The starting design is a 63-residue helical minibinder that lies against a thioredoxin from Cytophagales. All structures and binding changes described here are computational predictions, and none has been checked by measurement.

Target sequence: MPSEKNEGTSEVPAGMSQDEFQKLIASTQPVLIDFFAPWCAPCKQMAPTLEKLTKEYAGKATIKTINYDDNKALARSLQVDEIPVFLLYKNGMLLWRGMGLMPEKEFREVIDGAL

Starting design: QAKRISRKSYRRALRIFKEGLKLLESKENMEESYRDMMKIYGKRMSKRQKRRFLRLLRRELSQ

Predicted structure:
Amino acid sequence: MPSEKNEGTSEVPAGMSQDEFQKLIASTQPVLIDFFAPWCAPCKQMAPTLEKLTKEYAGKATIKTINYDDNKALARSLQVDEIPVFLLYKNGMLLWRGMGLMPEKEFREVIDGAL
Amino acid sequence: QAKRISRKSYRRALRIFKEGLKLLESKENMEESYRDMMKIYGKRMSKRQKRRFLRLLRRELSQ
């Protein structure tokens, strides 16, 4: 288990730490993880859909976008080797994995199924 | 009515469930996970496919 080595500065790295990730997915409400990068055209195409869902599910589910380039170790541990990838968690357990362009309806169905 | 789940998607869902059950420590969370998986995937699964998930759950609950 490699750890980040930030000698001399104590700032959190640009990416999400493993501890932060584990706390996030431990939620008793559904958490949809979106791995994205600015160079990823399909990721940018999905952004309006994810923004809409974030507002609609506020208080019931969390949608968290994670920058792939800033989180390569985390992505590797989750077997995310291309993007976009979407992971639905609840109580620390993966429930669903999606890849590529996804219709809004499918996100709704999987989130609603976990509410 | 709902489109049948593809073979690839079914195998992925089954693997996700099997691996996830091993990580959960409470029987309550295992049962909740089963219900969540049936809500997410069940409408597109055959009766045989759903029975496979139930058997996995029962195995883990009996330990």

The binder's first two helices cover the target's strand residues Lys90 and Met93 to Arg97, the loop at Asn91, and helix residues Val110 and Gly113. From the binder's first helix, Ile16 lies across Leu94, Leu95 and Trp96. From its second, Glu32 and Asp36 form salt bridges with Lys90, Met37 and Ile40 rest on Leu95, and Tyr41 hydrogen-bonds to the Leu95 backbone while leaning on Trp96. Each mutant is compared with the template, meaning the best design so far.

The binder's Asp36 pairs with the target's Lys90 and touches Leu95. Would D36Q give a better binder? No, a far worse one is predicted, with no reliable placement on the target. Glutamine is longer and neutral, so it probably gives up both the fit and the attraction to the lysine.

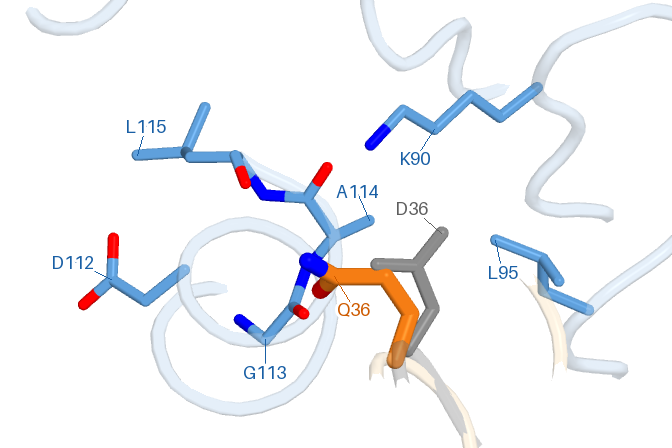
D36Q is overlaid on the template's pose near Lys90 and Leu95, with the old side chain gray, the new one orange and target residues blue. Here and below, any dashes link polar atoms that lie close in one sampled model; the text counts only contacts that most of the models share.

The binder's Lys39 lies against the target's Gly113. Would K39Y be a gain or a loss for binding? A large predicted loss, and the mutant's position becomes uncertain. A rigid ring may suit this spot less well than a flexible, charged chain.

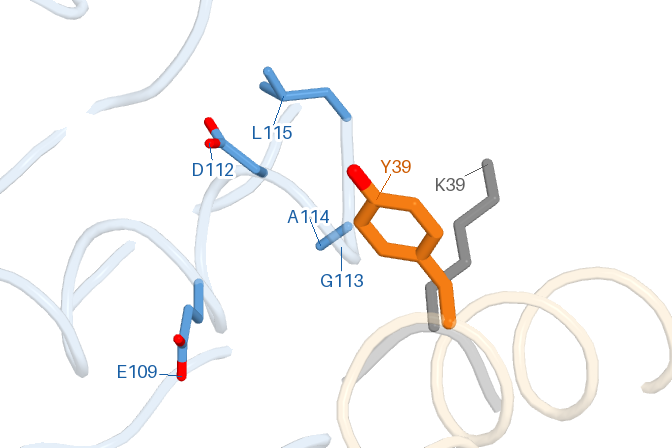
K39Y is overlaid on the template's pose beside Asp112 and Gly113.

Gly20 of the binder only grazes the target's Met93. Does G20Y outperform the template? No, it is predicted to underperform badly, finding no convincing way to dock. Glycine has no side chain, and there may be no room for a large one so near the target.

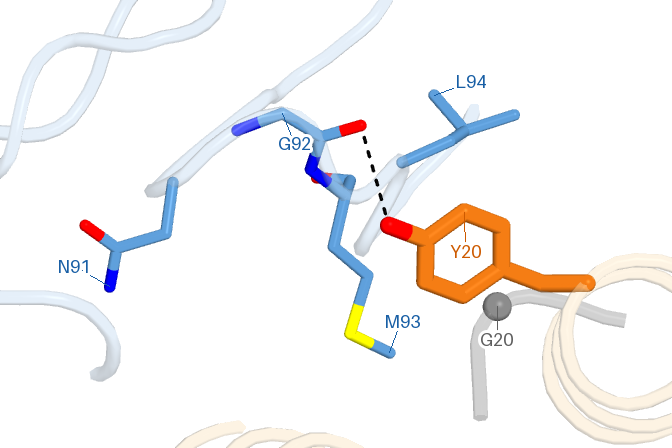
G20Y is shown with target residues Asn91 to Leu94.

The binder's Ser33 also meets Met93. How does S33E alter recognition of the target? Modelled recognition worsens sharply, and no dependable complex emerges. A longer, charged side chain is probably hard to accommodate against the nonpolar methionine.

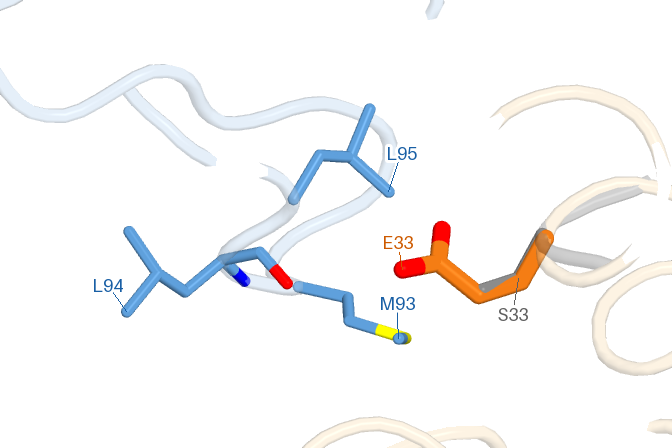
S33E is overlaid on the template's pose near Met93, Leu94 and Leu95.

Would S33R, putting a positive charge at that same Met93 contact, make a better binder? No, the prediction is far worse, again without a trustworthy arrangement. Since both charges fare badly, the likely problem is bulk or burying any charge here.

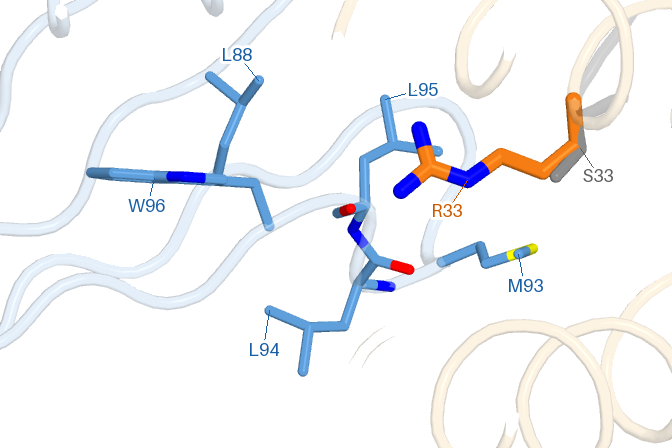
S33R is overlaid on the template's pose near Leu88 and Met93 to Trp96.

The binder's Ile40 nestles among the target's Leu95, Val110 and Gly113. Is I40A a gain or a loss? A heavy loss in computed binding, leaving the docking in doubt. Alanine is probably too short to fill this hydrophobic patch between strand and helix.

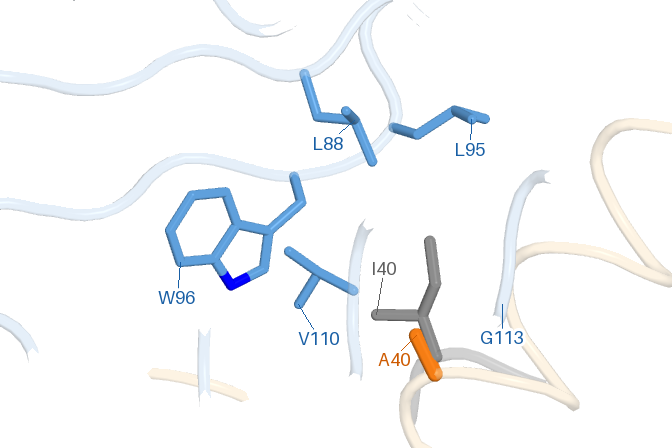
I40A is overlaid on the template's pose among Leu95, Val110 and Gly113.

Does I40L, offering that patch a side chain of isoleucine's size, outperform the template? No, it is expected to fall far short, and it too lacks a credible placement. Leucine branches one carbon farther from the backbone, which suggests that shape matters here as well as hydrophobicity.

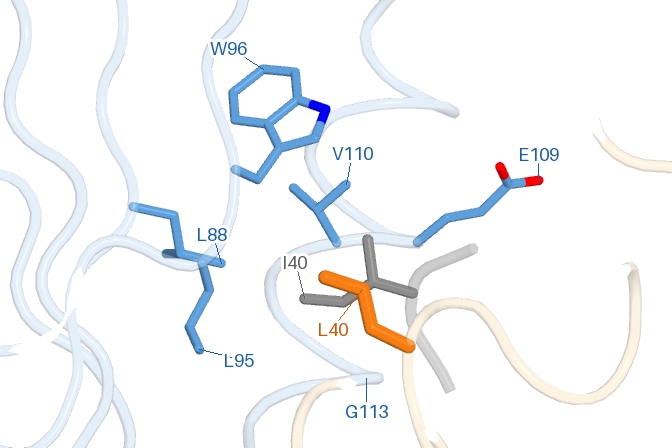
I40L is shown with Leu95, Trp96, Val110 and Gly113.

Leu56 and Arg58, in the binder's third helix, make no lasting contact with the target. How does L56V+R58E alter recognition? Predicted recognition improves greatly, and this mutant becomes the template. Neither new residue engages the target, so contacts do not explain the result. Glutamate might ease repulsion in a helix rich in arginine and lysine, or valine might adjust the fold, but neither change can be credited alone.

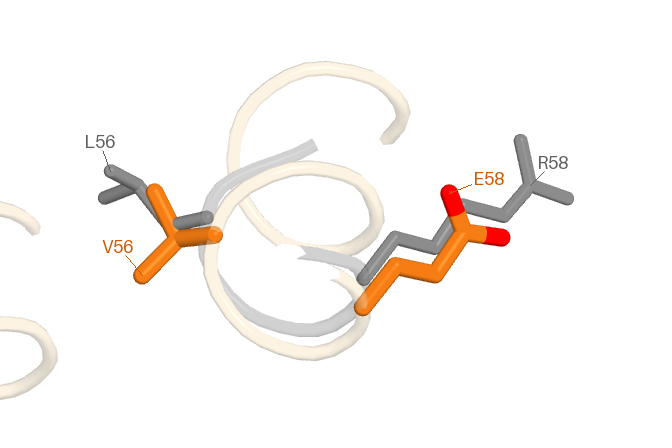
L56V+R58E is shown with no target residue close enough to draw.

In this template, the binder's Arg12 just brushes the target's Arg97. Would R12Q give a better binder? Yes, a better one is predicted, and the change is kept. Gln12 touches Arg97 just as lightly, while the binder's Ile16 picks up contact with Trp96. Removing a positive charge beside another plausibly lets the first helix settle more comfortably.

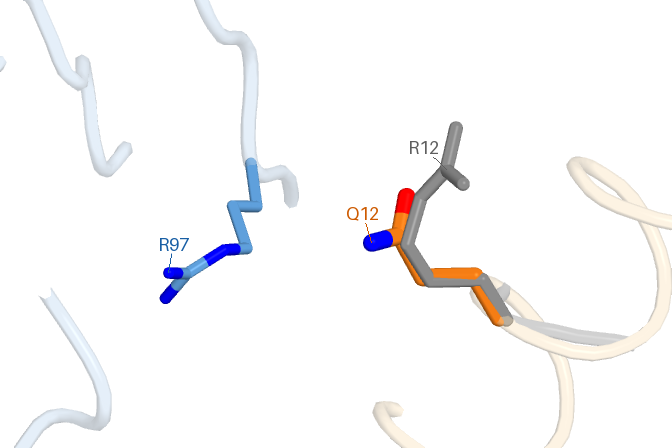
R12Q is shown beside the target's Arg97.

Asn29, in the binder's second helix, rests against the target's Asn91. Would N29L be a gain or a loss? A predicted gain, so it joins the template. Leu29 has the same neighbour, and the contacts give no clear reason. Leucine may cover the loop better, or help because it favors a helix more than asparagine does.

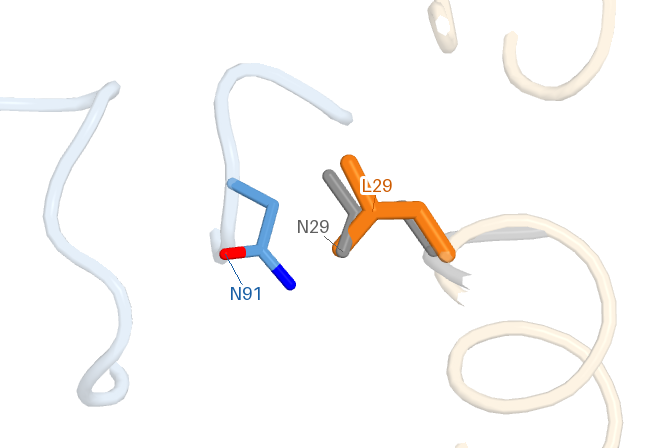
N29L is shown beside the target's Asn91.

The binder's Ile16 now sits on the target's Leu94 and Leu95, while Asp36 pairs with Lys90 and touches Ala114. Does I16E+D36S outperform the template? No, it is predicted to underperform. Glu16 keeps Leu94 and forms a salt bridge with Arg97 but leaves Leu95, and Ser36 loses the Lys90 bridge, only skimming Leu95, Gly113 and Ala114.

Elsewhere, the binder's Phe17 reaches Met93, Ile40 trades Leu95 for Trp96, and Glu32 loses its hydrogen bond to Asn91. The new salt bridge apparently cannot repay these losses, though the blame cannot be divided between the changes.

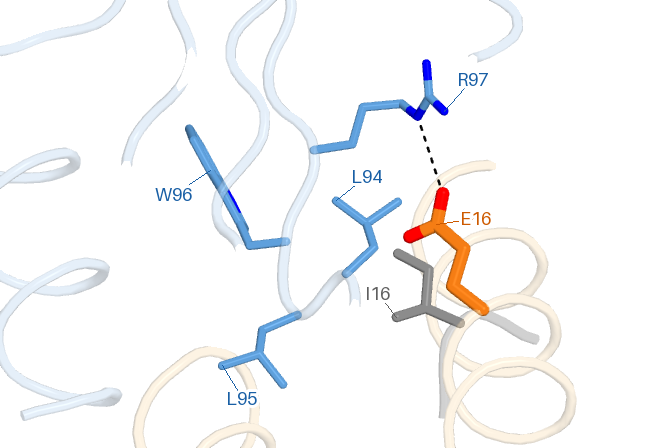
I16E is shown with Leu94, Leu95, Trp96 and Arg97.

The binder's Glu32 holds the target's Lys90 and Asn91, and Met37 covers Leu95. How does E32D+M37A alter recognition? It worsens greatly in the prediction. Neither new residue keeps a stable contact, and Asp36 shifts from Ala114 to Leu95. Both replacements are probably too short to reach their partners, and either could account for the drop.

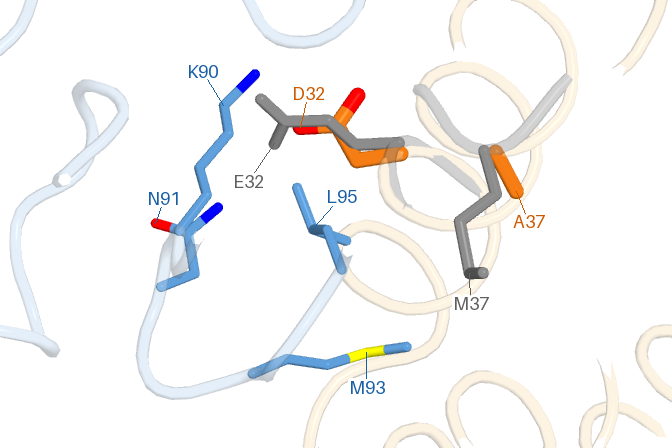
E32D+M37A is shown with Lys90, Asn91, Met93 and Leu95.

Glu32 and Asp36 both form salt bridges with the target's Lys90. Would E32R+D36Q give a better binder? No, a much worse one is expected, with no well-defined binding position. Both negative charges are gone, and arginine would likely repel the lysine. D36Q alone fared as badly on the starting design, so the arginine's share is unclear.

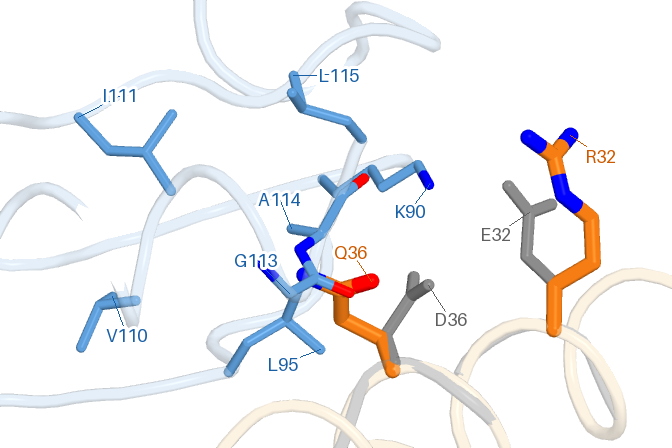
E32R+D36Q is overlaid on the template's pose near Lys90, Leu95 and Ala114.

Is D36E, which lengthens the acid that meets Lys90 and Ala114, a gain or a loss? A large computed loss. Glu36 still bridges to Lys90, and lies against it and Leu95. However, the binder's Glu32 loses its own bridge, Leu29 leaves Asn91, Ser33 leaves Met93, and Lys39 comes close to the like-charged Lys90. A new hydrogen bond from Gln12 to the Arg97 backbone does not compensate. The extra carbon seems to displace the second helix, so charge alone is not enough.

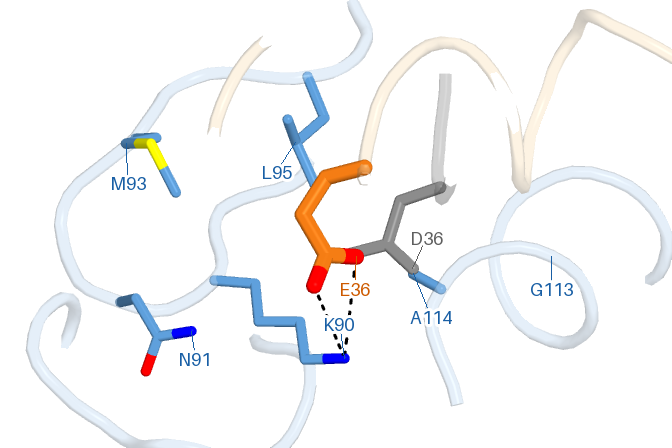
D36E is shown with Lys90, Asn91, Met93, Leu95 and Ala114.

Does I16M, replacing the binder's isoleucine over Leu94 and Leu95, outperform the template? No, they are predicted to perform about alike, and the template keeps isoleucine. Met16 touches both target leucines, while Phe17 gains Met93 and Glu32 loses its hydrogen bond to Asn91. This surface seems to accept more than one nonpolar shape.

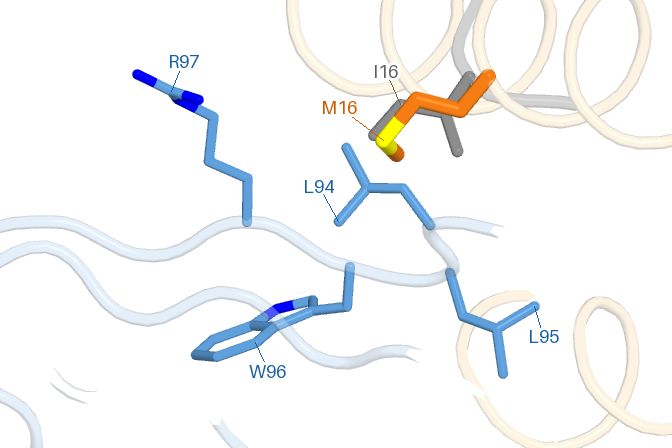
I16M is shown with Leu94, Leu95, Trp96 and Arg97.

The binder's Leu23 lightly touches the target's Gly92, and Ile40 occupies the patch at Leu95, Val110 and Gly113. How does L23S+I40T alter recognition? Predicted recognition becomes much worse, with no settled complex. Threonine branches like isoleucine but is smaller and polar, making it a plausible cause, although Ser23 may also contribute.

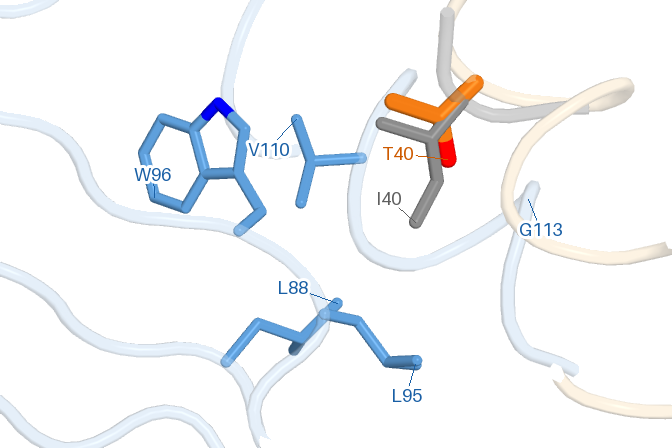
I40T is overlaid on the template's pose among Leu95, Val110 and Gly113.

Leu21 of the binder makes only glancing contact with the target's Met93. Would L21Y give a better binder? No, it is predicted to be far worse. Tyr21 has no consistent contact with the target. So small a difference in contacts does not explain the drop, though the ring might disturb the binder's own packing.

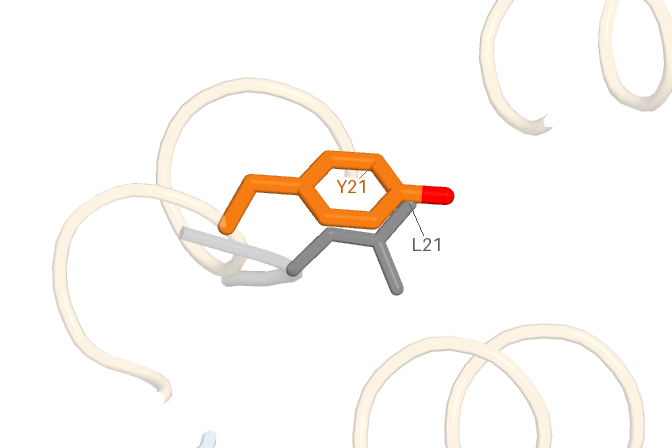
L21Y is shown with no target residue near enough to draw.

Would I40N, setting an amide where isoleucine meets Leu95, Val110 and Gly113, be a gain or a loss? A steep predicted loss, and the mutant cannot be placed with any certainty. Burying an amide against nonpolar groups likely costs hydrogen bonds to water and offers little in return.

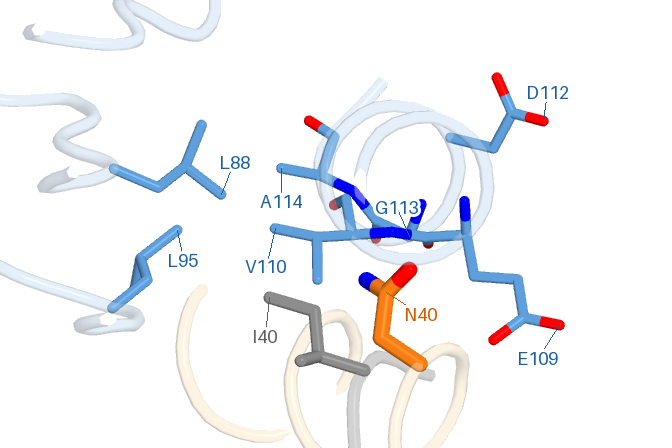
I40N is overlaid on the template's pose among Leu95, Val110 and Gly113.

The binder's Lys39 still lies against Gly113. Does K39Y outperform the template when made in this background? No, it is again predicted to underperform by a wide margin. This time Tyr39 keeps the Gly113 contact and Asp36 adds one with Leu95, so the contacts leave the loss unexplained. Lysine's charge or flexibility may be what is missed.

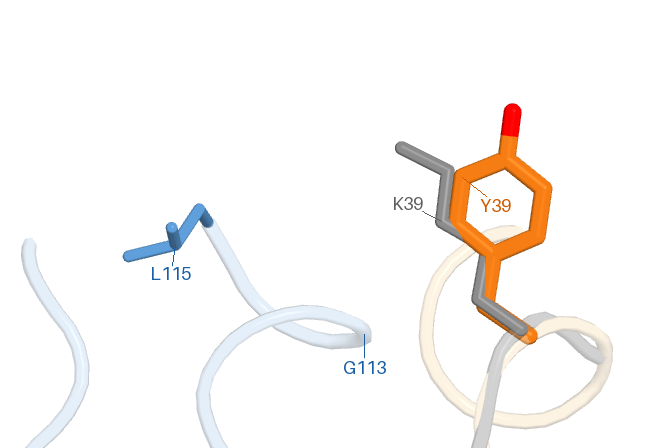
K39Y is shown with Gly113 and Leu115.

The best design overall carries R12Q+N29L+L56V+R58E. It is predicted to bind far better than the start, and its interface is modelled with confidence.

Final design: QAKRISRKSYRQALRIFKEGLKLLESKELMEESYRDMMKIYGKRMSKRQKRRFLRVLERELSQ

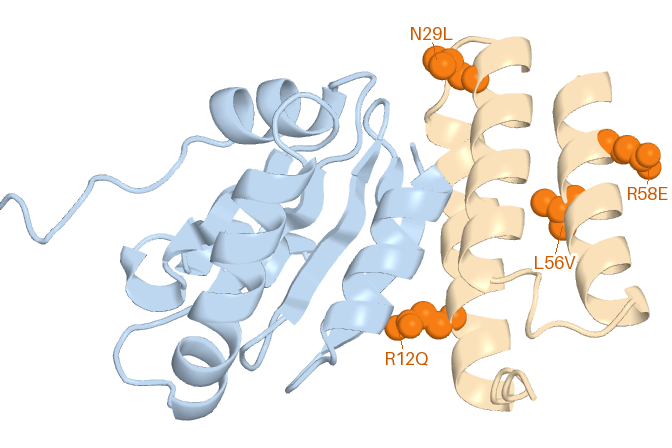
The final complex shows the target in pale blue, the binder in pale orange and the side chains that differ from the start as orange spheres.

Against this target, the predictions favor a closely fitted second helix. The binder's Ile40 fills the patch at Leu95, Val110 and Gly113, where alanine, leucine and asparagine all fare badly. Glu32 and Asp36 meet Lys90, apparently needing the right lengths as well as negative charge. A small residue at 33 suits Met93, and lysine at 39 is preferred to tyrosine. Met37 on Leu95, Leu24 on Met93 and Tyr41 at the Leu95 backbone and Trp96 round out the interface, though none is tested alone. Position 16 accepts isoleucine or methionine over Leu94 and Leu95.

At the edges, the predictions favor neutral glutamine facing the target's Arg97 and leucine beside Asn91, and away from the interface they favor Val56 and Glu58 as a pair. They argue against tyrosine at binder positions 20, 21 and 39, long charged side chains at 33, and any change that lengthens or neutralizes Asp36.